Editing an antibody against a Mesorhizobium DUF6894 protein

The starting design was an antibody Fv, modelled with its heavy chain (HC) against a helix and neighbouring strands of a DUF6894 domain-containing protein from an unclassified Mesorhizobium, and its light chain (LC) over an acidic turn. All structures and effects on binding here were computed, not measured.

Target: MARFFFDLTDDGEVFPDPEGTELKSRKAAEDEAATALLEIAKDQMPETFRKVAIRVRDHTSKPLFTVKVTFEWVRELPDG

Starting design: VH: EVQLLQSGAELVRPGALVKLSCKASGFDSKFIVIHWVKQRPEQGLEWFGWILGWNGNPIYDPKFQGKASITADTSSNTAYLQLSSLTSEDTAVYYCAGRQIGGSDSDYWGQGTSVTVSS VL: DVLMTQTPLSLPVSLGDQASISCRSSQSILTSEGYSFLEWYLQKPGQSPKLLIYKASNRASGVPDRFSGSGSGTDFTLKISRVEAEDLGVYYCFQRNEDSGTFGGGTKLEIK

Predicted structure:
């Protein structure tokens, strides 16, 4: 069991995790972060959503990894 | 549709404790940030803190840490604000306000809960 | 602590006038990614506040285009190009950083 801290960023706005969560392993933290991020991206369909990230830290506040999704409309302009 | 429904008015004595609720309904995501805001009679707005329902870990304005306790119950989609050691300074309307993560172009406010501290 | 100073405190107008409200923070709220998480709210009499502008200059859903926000860092402005009766009330700016949030003192927009 180890304690992991999940900081959420929504289009630059940061939502830090001050208390953290105890999980079995780093793999469990990776799965939790990835699952949450994908659910957020799916819930906020692309037209209202640009960039969400989750940065995971250990109990010493050392960054372990970041998972992110970026959405971008690329508009194709005709020649003319 | 999407709404935040707050608990009813409270009339309490100094030194008491009160727990206010804010029930979310109609949201299509559990990744909702709930903020708590105080407004004393004929005064402006004061922010207490927020809680993200996903991890249940609140953030507080340092001025209200120890006075306020913010919690959430994900099974009932309800956020709570508990106020302790009430004084006349706590007489106010208390609002909850919610936003979905990734949907910052909209917010939703509860109707407010009036708390009156009277000796 | 970030303090938010709003001016004016009261803004009497005639319907159809342009209105301008200023909000100044005691320190820069510009993030390293170039955002200022500054919001504008309107609270009409007897109602809960409603979001008008987020991230300094973006109109919230359903907000008429006569409302515009501008500014970055420390100085922010809300403008209403043509005031309508439904615009009357108290306007608040609000900044949020990682672990705190601060409302301005409010500006009452009222008929003169």
């Amino acid at each position: 069991m180890a304690r992991f801290f999940f900081d959420l960023t929504d289009d630059g706005e940061v939502f830090p995790d001050p208390e953290g969560t105890e999980l079995k392993s780093r793999k469990a933290a990776e799965d939790e972060a990835a699952t949450a991020l994908l659910e957020i991206a799916k819930d906020q369909m692309p037209e209202t959503f640009r960039k969400v990230a989750i940065r995971v830290r250990d109990h010493t506040s050392k960054p372990l990894f970041t998972v992110k999704v970026t959405f971008e409309w690329v508009r194709e302009l005709p020649d003319g | 549709e999407v709404q935040l429904l707050q608990s009813g008015a409270e009339l309490v004595r100094p030194g008491a404790l009160v727990k206010l609720s804010c029930k979310a309904s109609g949201f299509d995501s559990k990744f909702i940030v709930i903020h708590w805001v105080k407004q004393r009679p004929e005064q402006g707005l004061e922010w207490f803190g927020w809680i993200l329902g996903w991890n249940g870990n609140p953030i507080y304005d340092p001025k209200f840490q120890g006075k306020a306790s913010i919690t959430a119950d994900t099974s009932s989609n309800t956020a709570y604000l508990q106020l302790s050691s009430l004084t006349s300074e706590d007489t106010a309307v208390y609002y909850c306000a919610g936003r979905q993560i990734g949907g910052s172009d909209s917010d939703y406010w509860g109707q407010g809960t009036s708390v009156t501290v009277s000796s | 602590d970030v303090l938010m100073t709003q001016t004016p405190l009261s803004l009497p107008v005639s319907l159809g006038d342009q209105a301008s409200i200023s909000c100044r923070s005691s320190q820069s709220i510009l993030t390293s990614e170039g955002y200022s998480f500054l919001e504008w709210y309107l609270q009409k009499p007897g109602q809960s506040p409603k979001l008008l502008i987020y991230k300094a200059s973006n109109r919230a859903s359903g907000v008429p285009d006569r409302f515009s926000g501008s500014g970055s860092g420390t100085d922010f402005t809300l403008k209403i190009s043509r005031v309508e009766a439904e615009d009357l009330g108290v306007y608040y700016c609000f900044q949020r950083n990682e672990d705190s949030g601060t409302f301005g003192g409010g500006t009452k927009l009222e008929i003169k």

Numbering is sequential along each chain. HC Phe31, Trp54 and Ile101 covered a hydrophobic patch that included target Phe6, Leu8, Phe15, Ala36 and Ile40. Around it, HC Lys30, LC Lys55 and LC Arg96 formed salt bridges with target Glu39, Asp11 and Glu13, respectively.

The first round paired HC S29E with LC K55R, and predicted affinity was neither gained nor lost. HC Glu29 gave up serine's hydrogen bond to target Asp43. LC Arg55 kept the salt bridge to target Asp11 and bonded to its backbone, but lay near the like-charged target Arg50. These effects may have cancelled, and neither edit was kept.

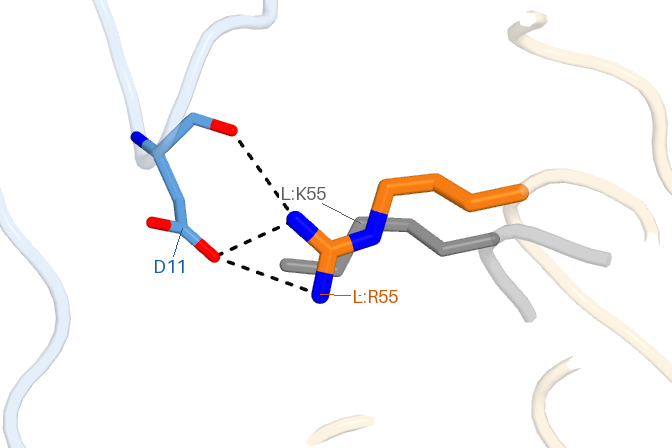
LC K55R beside target Asp11, with the old side chain gray, the new one orange and the target's residues blue. These views use one predicted model apiece and draw its polar contacts as dashes; the text follows the consensus of the predictions, so the two can differ.

LC T31N came next and, on this prediction, would make binding stronger. Threonine had made no steady contact, and asparagine only grazed target Gly12, too little to explain the gain. This variant became the working design.

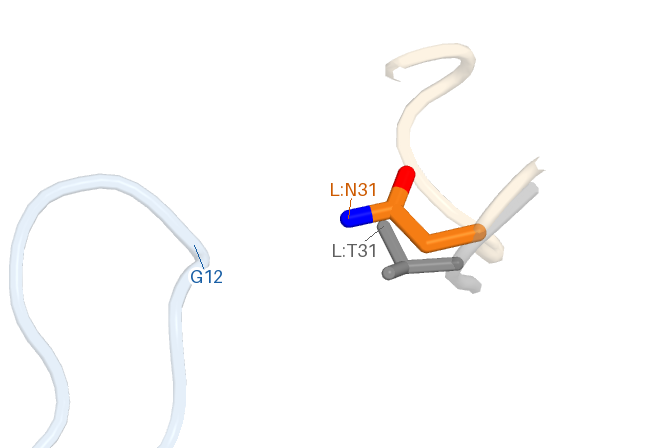
LC T31N beside target Gly12.

The HC I101L variant, modelled with the target, seemed no different as a binder and was set aside. Isoleucine had touched target Leu8, Asp10, Phe15 and Ile40, whereas leucine, branching farther from the backbone, held only Leu8 and Phe15. HC Trp54 picked up target Ile40, perhaps compensating.

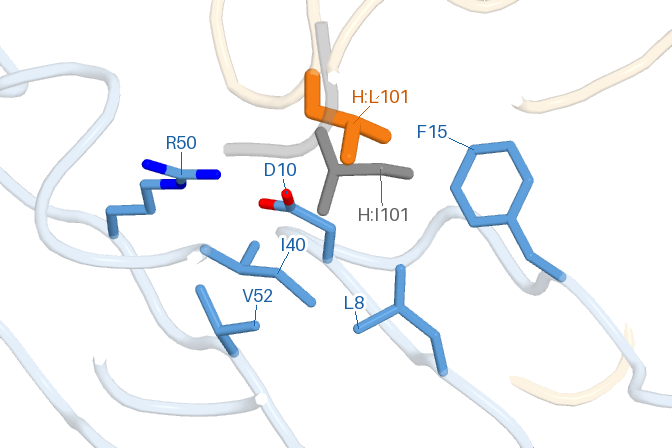
HC I101L among target Leu8, Asp10, Phe15 and Ile40.

Between the working design and an HC G102H variant, the better predicted binder was the working design. Glycine's backbone had hydrogen-bonded to target Asp10, and histidine traded this for bonding and packing with target Arg50. HC Phe31 and Trp54 also changed partners, suggesting that the added bulk disturbed the wider fit.

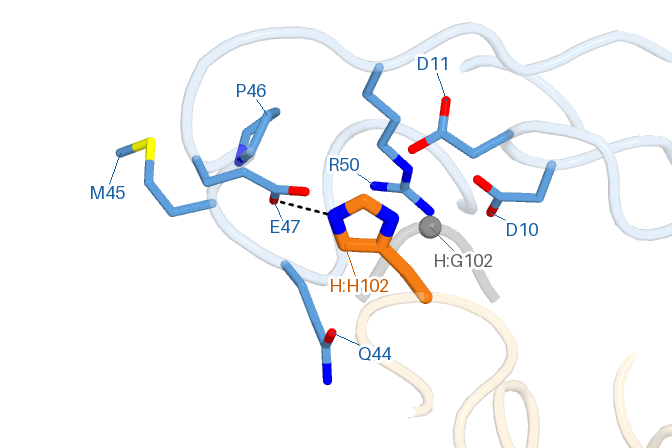
HC G102H near target Asp10, Gln44 and Arg50.

With HC N57S, computed affinity stayed about level, so the edit was dropped. Asparagine had hydrogen-bonded to target Asp17 and rested against Pro18 and Glu19. Serine kept Pro18 and bonded to Glu19 instead. This target loop apparently accepted either small polar side chain.

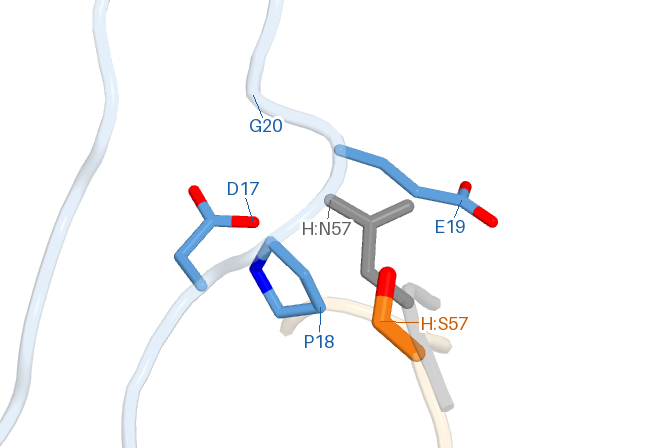
HC N57S against target Asp17, Pro18, Glu19 and Gly20.

HC W54R was predicted to weaken binding. Tryptophan had lain against target Phe6, Glu32, Ala36 and Ile54, with a hydrogen bond to Glu32. Arginine replaced all this with a salt bridge to target Glu39, HC Lys30 lost its own bridge there, and the pose shifted. Even on an acidic target, charge seemed a poor substitute for a broad ring covering hydrophobic surface.

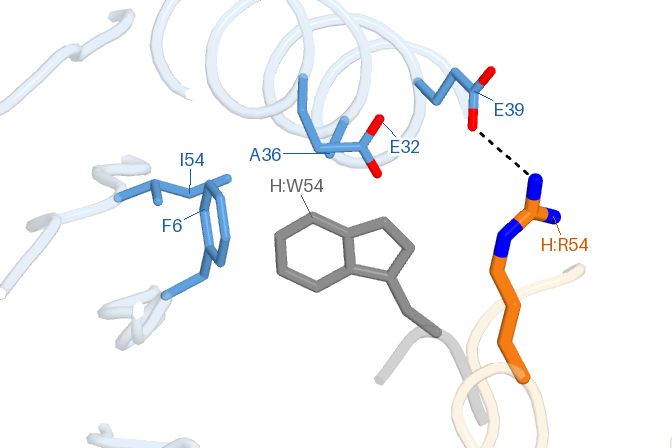
HC W54R with target Phe6, Glu32, Ala36, Glu39 and Ile54.

A variant carrying HC L52N and HC G102R appeared to be a weaker binder in the model. Leu52 had only brushed target Leu8, while Asn52 lay against target Phe15. Arg102 lost glycine's backbone bond to target Asp10 and reached the backbone of target Ile40, Ala41, Asp43 and Gln44, close to the positive Arg50. Crowding or repulsion may have outweighed the new bonds, though the round did not separate the edits.

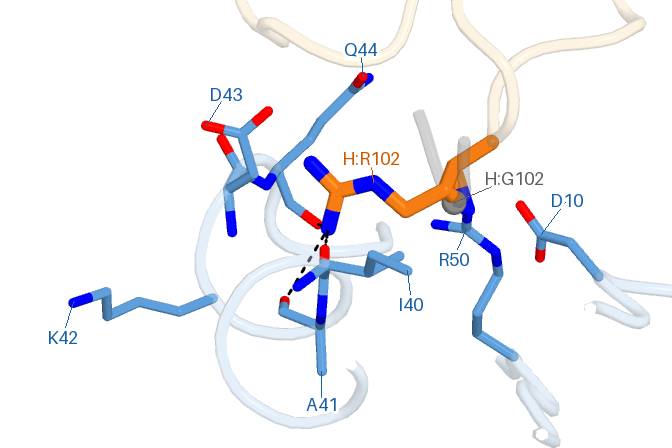
HC G102R near target Asp10, Ile40, Gln44 and Arg50.

When HC Q100T was compared with the working design, neither was the better predicted binder. Glutamine's faint contacts with target Asp10 and Gln44 gave way to a backbone hydrogen bond with target Arg50. The side chain seemed to matter little, and Gln100 stayed.

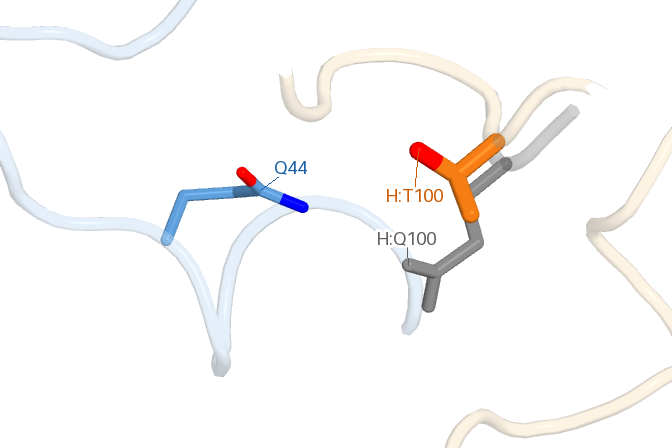
HC Q100T beside target Gln44.

As a result of HC G56R, predicted affinity rose, and the edit joined the working design. Neither residue touched the target steadily. Elsewhere, HC Ser29 regained its bond to target Asp43, and HC Trp54 shifted its packing from target Glu32 to Leu8. A change in loop shape or long-range attraction to the acidic target could be responsible, but the contacts did not settle it.

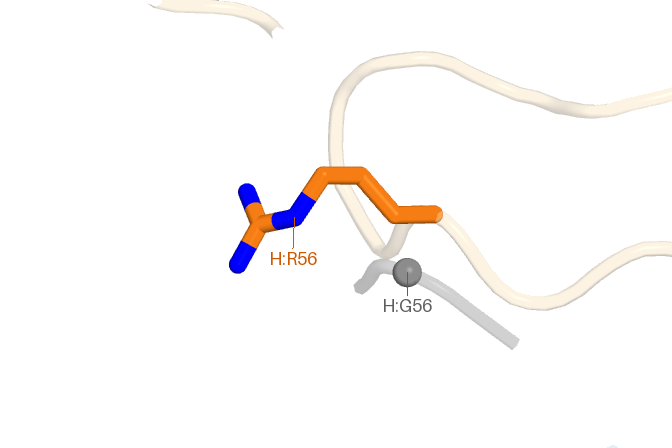
HC G56R, with no target residue close enough to be drawn.

HC F31Y would, by the prediction, make binding weaker. Tyrosine preserved phenylalanine's packing on target Ala36, Glu39 and Ile40 and added a hydrogen bond to Glu39, so no lost contact explained the result. Possibly the hydroxyl cost more to remove from water than its bond repaid.

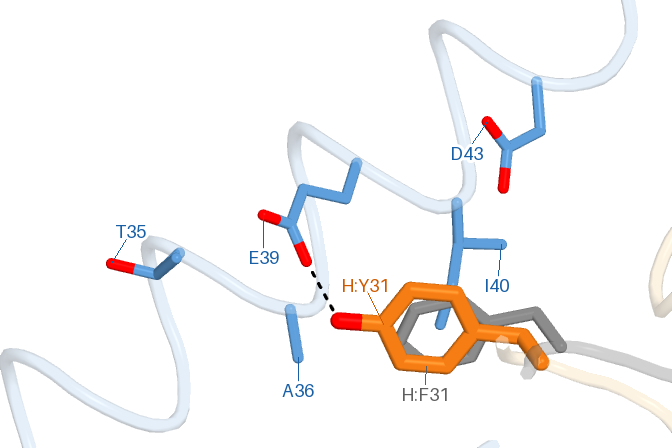
HC F31Y against target Ala36, Glu39 and Ile40.

Modelled in the complex, the HC G103E variant looked a much weaker binder. Glycine's backbone had hydrogen-bonded to target Arg50, whereas glutamate merely skimmed target Gln44. The lost bond may have contributed, as may an unpaired negative charge facing an acidic protein.

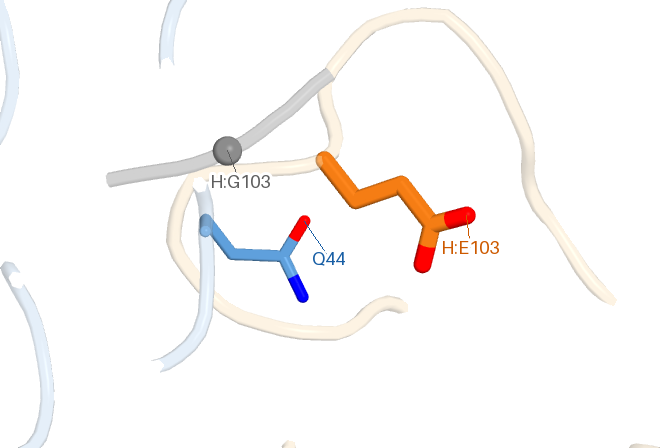
HC G103E beside target Gln44.

HC I101L was then tried again, now alongside HC Arg56, and the working design was the better predicted binder. Leucine again let go of target Asp10 and Ile40. This time the bonds from HC Gly102 to target Asp10 and HC Ser29 to target Asp43 also disappeared. An edit tolerated in one background could apparently be costly in another.

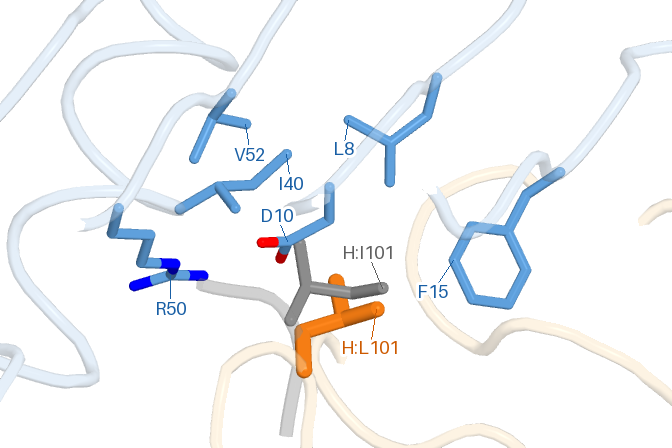
HC I101L with target Leu8, Asp10, Phe15, Ile40 and Val52.

With HC G102R alone, predicted affinity fell sharply. Glycine had supplied the backbone bond to target Asp10, but the arginine variant could not be placed reliably, so its contacts were uncertain. Arginine was thus unfavorable even without HC L52N, plausibly for lack of room.

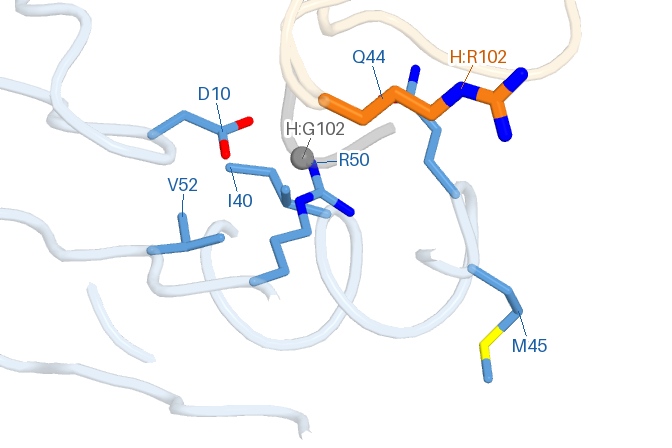
HC G102R near target Asp10, Ile40, Gln44 and Arg50.

LC Y35V was expected to make binding no different. Tyrosine had rested on target Gly12, and the shorter valine made no steady contact. That packing seemed dispensable, although the working design retained tyrosine.

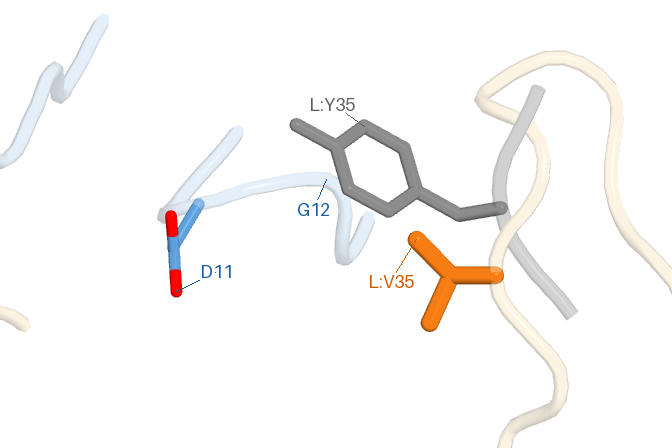
LC Y35V near target Asp11 and Gly12.

The variant combining HC K30Y and HC G102F was modelled as a weaker binder. Tyr30 forfeited the salt bridge to target Glu39, and HC Ser29 lost its bond to target Asp43. Phe102 kept the backbone bond to target Asp10 and packed widely, including on target Ile40, Pro46, Val52 and Phe71. Either edit could have caused the decline, but this extensive packing did not prevent it.

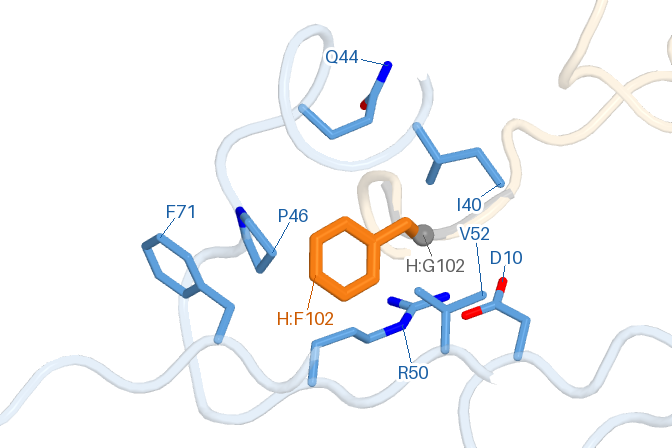
HC G102F among target Asp10, Ile40, Pro46, Val52 and Phe71.

Against HC S29A, the working design was by far the better predicted binder. Alanine lacked the hydroxyl that bonded to target Asp43, and HC Gly103 also lost its bond to target Arg50. Yet glutamate had given up the Asp43 bond without a net penalty, albeit alongside LC K55R in an earlier background, so that bond alone did not explain so large a drop.

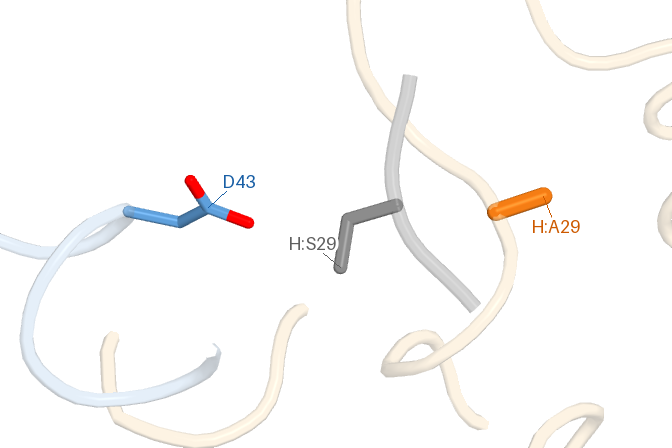
HC S29A beside target Asp43.

After LC N31Q, predicted affinity was essentially unchanged, and asparagine was retained. By now Asn31 hydrogen-bonded to the backbone of target Gly12. The longer glutamine made no steady contact, and the bond from HC Gly103 to target Arg50 lapsed too. Neither bond therefore appeared essential.

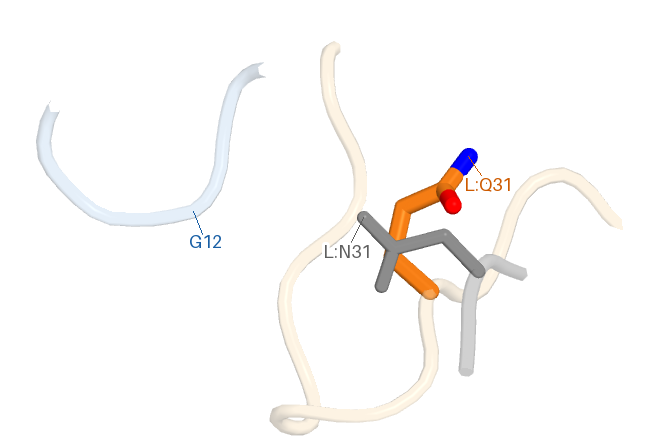
LC N31Q beside target Gly12.

HC G103N together with LC F37S was predicted to strengthen binding, and both were kept. HC Asn103 exchanged glycine's backbone bond to target Arg50 for hydrogen bonding and packing with target Gln44, while HC Gly102 and Ser104 took up Arg50. LC Ser37 only grazed target Glu13, where phenylalanine had covered Gly12 and Glu13, and LC Asn31 gained contact with target Val14. A neutral amide may suit Gln44 better than glutamate did, but neither edit could be credited alone.

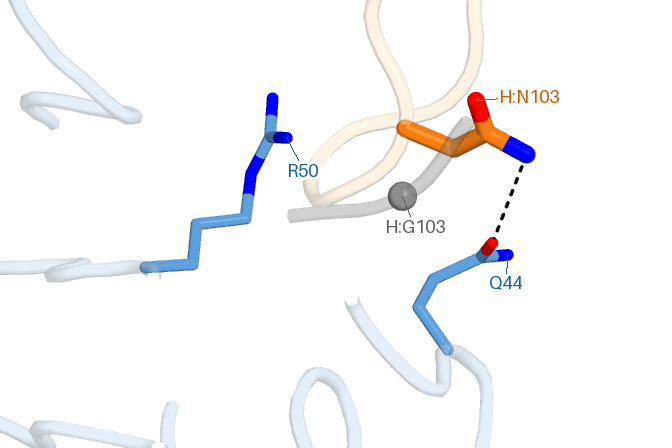
HC G103N with target Gln44 and Arg50.

This last variant was the best overall, carrying HC G56R, HC G103N, LC T31N and LC F37S. It had a confidently modelled interface and was predicted to bind far better than the start.

Final design: VH: EVQLLQSGAELVRPGALVKLSCKASGFDSKFIVIHWVKQRPEQGLEWFGWILGWNRNPIYDPKFQGKASITADTSSNTAYLQLSSLTSEDTAVYYCAGRQIGNSDSDYWGQGTSVTVSS VL: DVLMTQTPLSLPVSLGDQASISCRSSQSILNSEGYSSLEWYLQKPGQSPKLLIYKASNRASGVPDRFSGSGSGTDFTLKISRVEAEDLGVYYCFQRNEDSGTFGGGTKLEIK

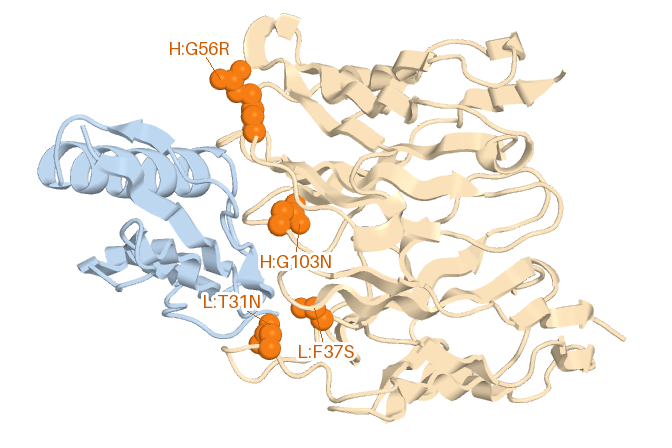
The whole final complex, with the target pale blue, the binder pale orange and side chains that differ from the start as orange spheres.

For this target, the predictions favored a hydrophobic core of HC Phe31 on target Ala36 and Ile40, HC Trp54 on target Phe6, Ala36 and Ile54, and HC Ile101 on target Leu8, Phe15 and Ile40. Tyrosine at HC 31 and arginine at HC 54 were disfavored, and leucine at HC 101 was at best neutral. Glycine was preferred at HC 102, beside target Asp10, since every variant with a bulky residue there fared worse.

Around that core, the predictions favored serine over alanine at HC 29, arginine at HC 56, an amide at LC 31, and HC Asn103 paired with LC Ser37, with glutamate best avoided at HC 103. Lysines at HC 30 and LC 55 complemented target Glu39 and Asp11, though neither was tested alone, while HC 57, HC 100 and LC 35 tolerated the smaller residues tried. Overall, they favored preserving the core's shape and refining its polar rim over adding bulk to gain contacts.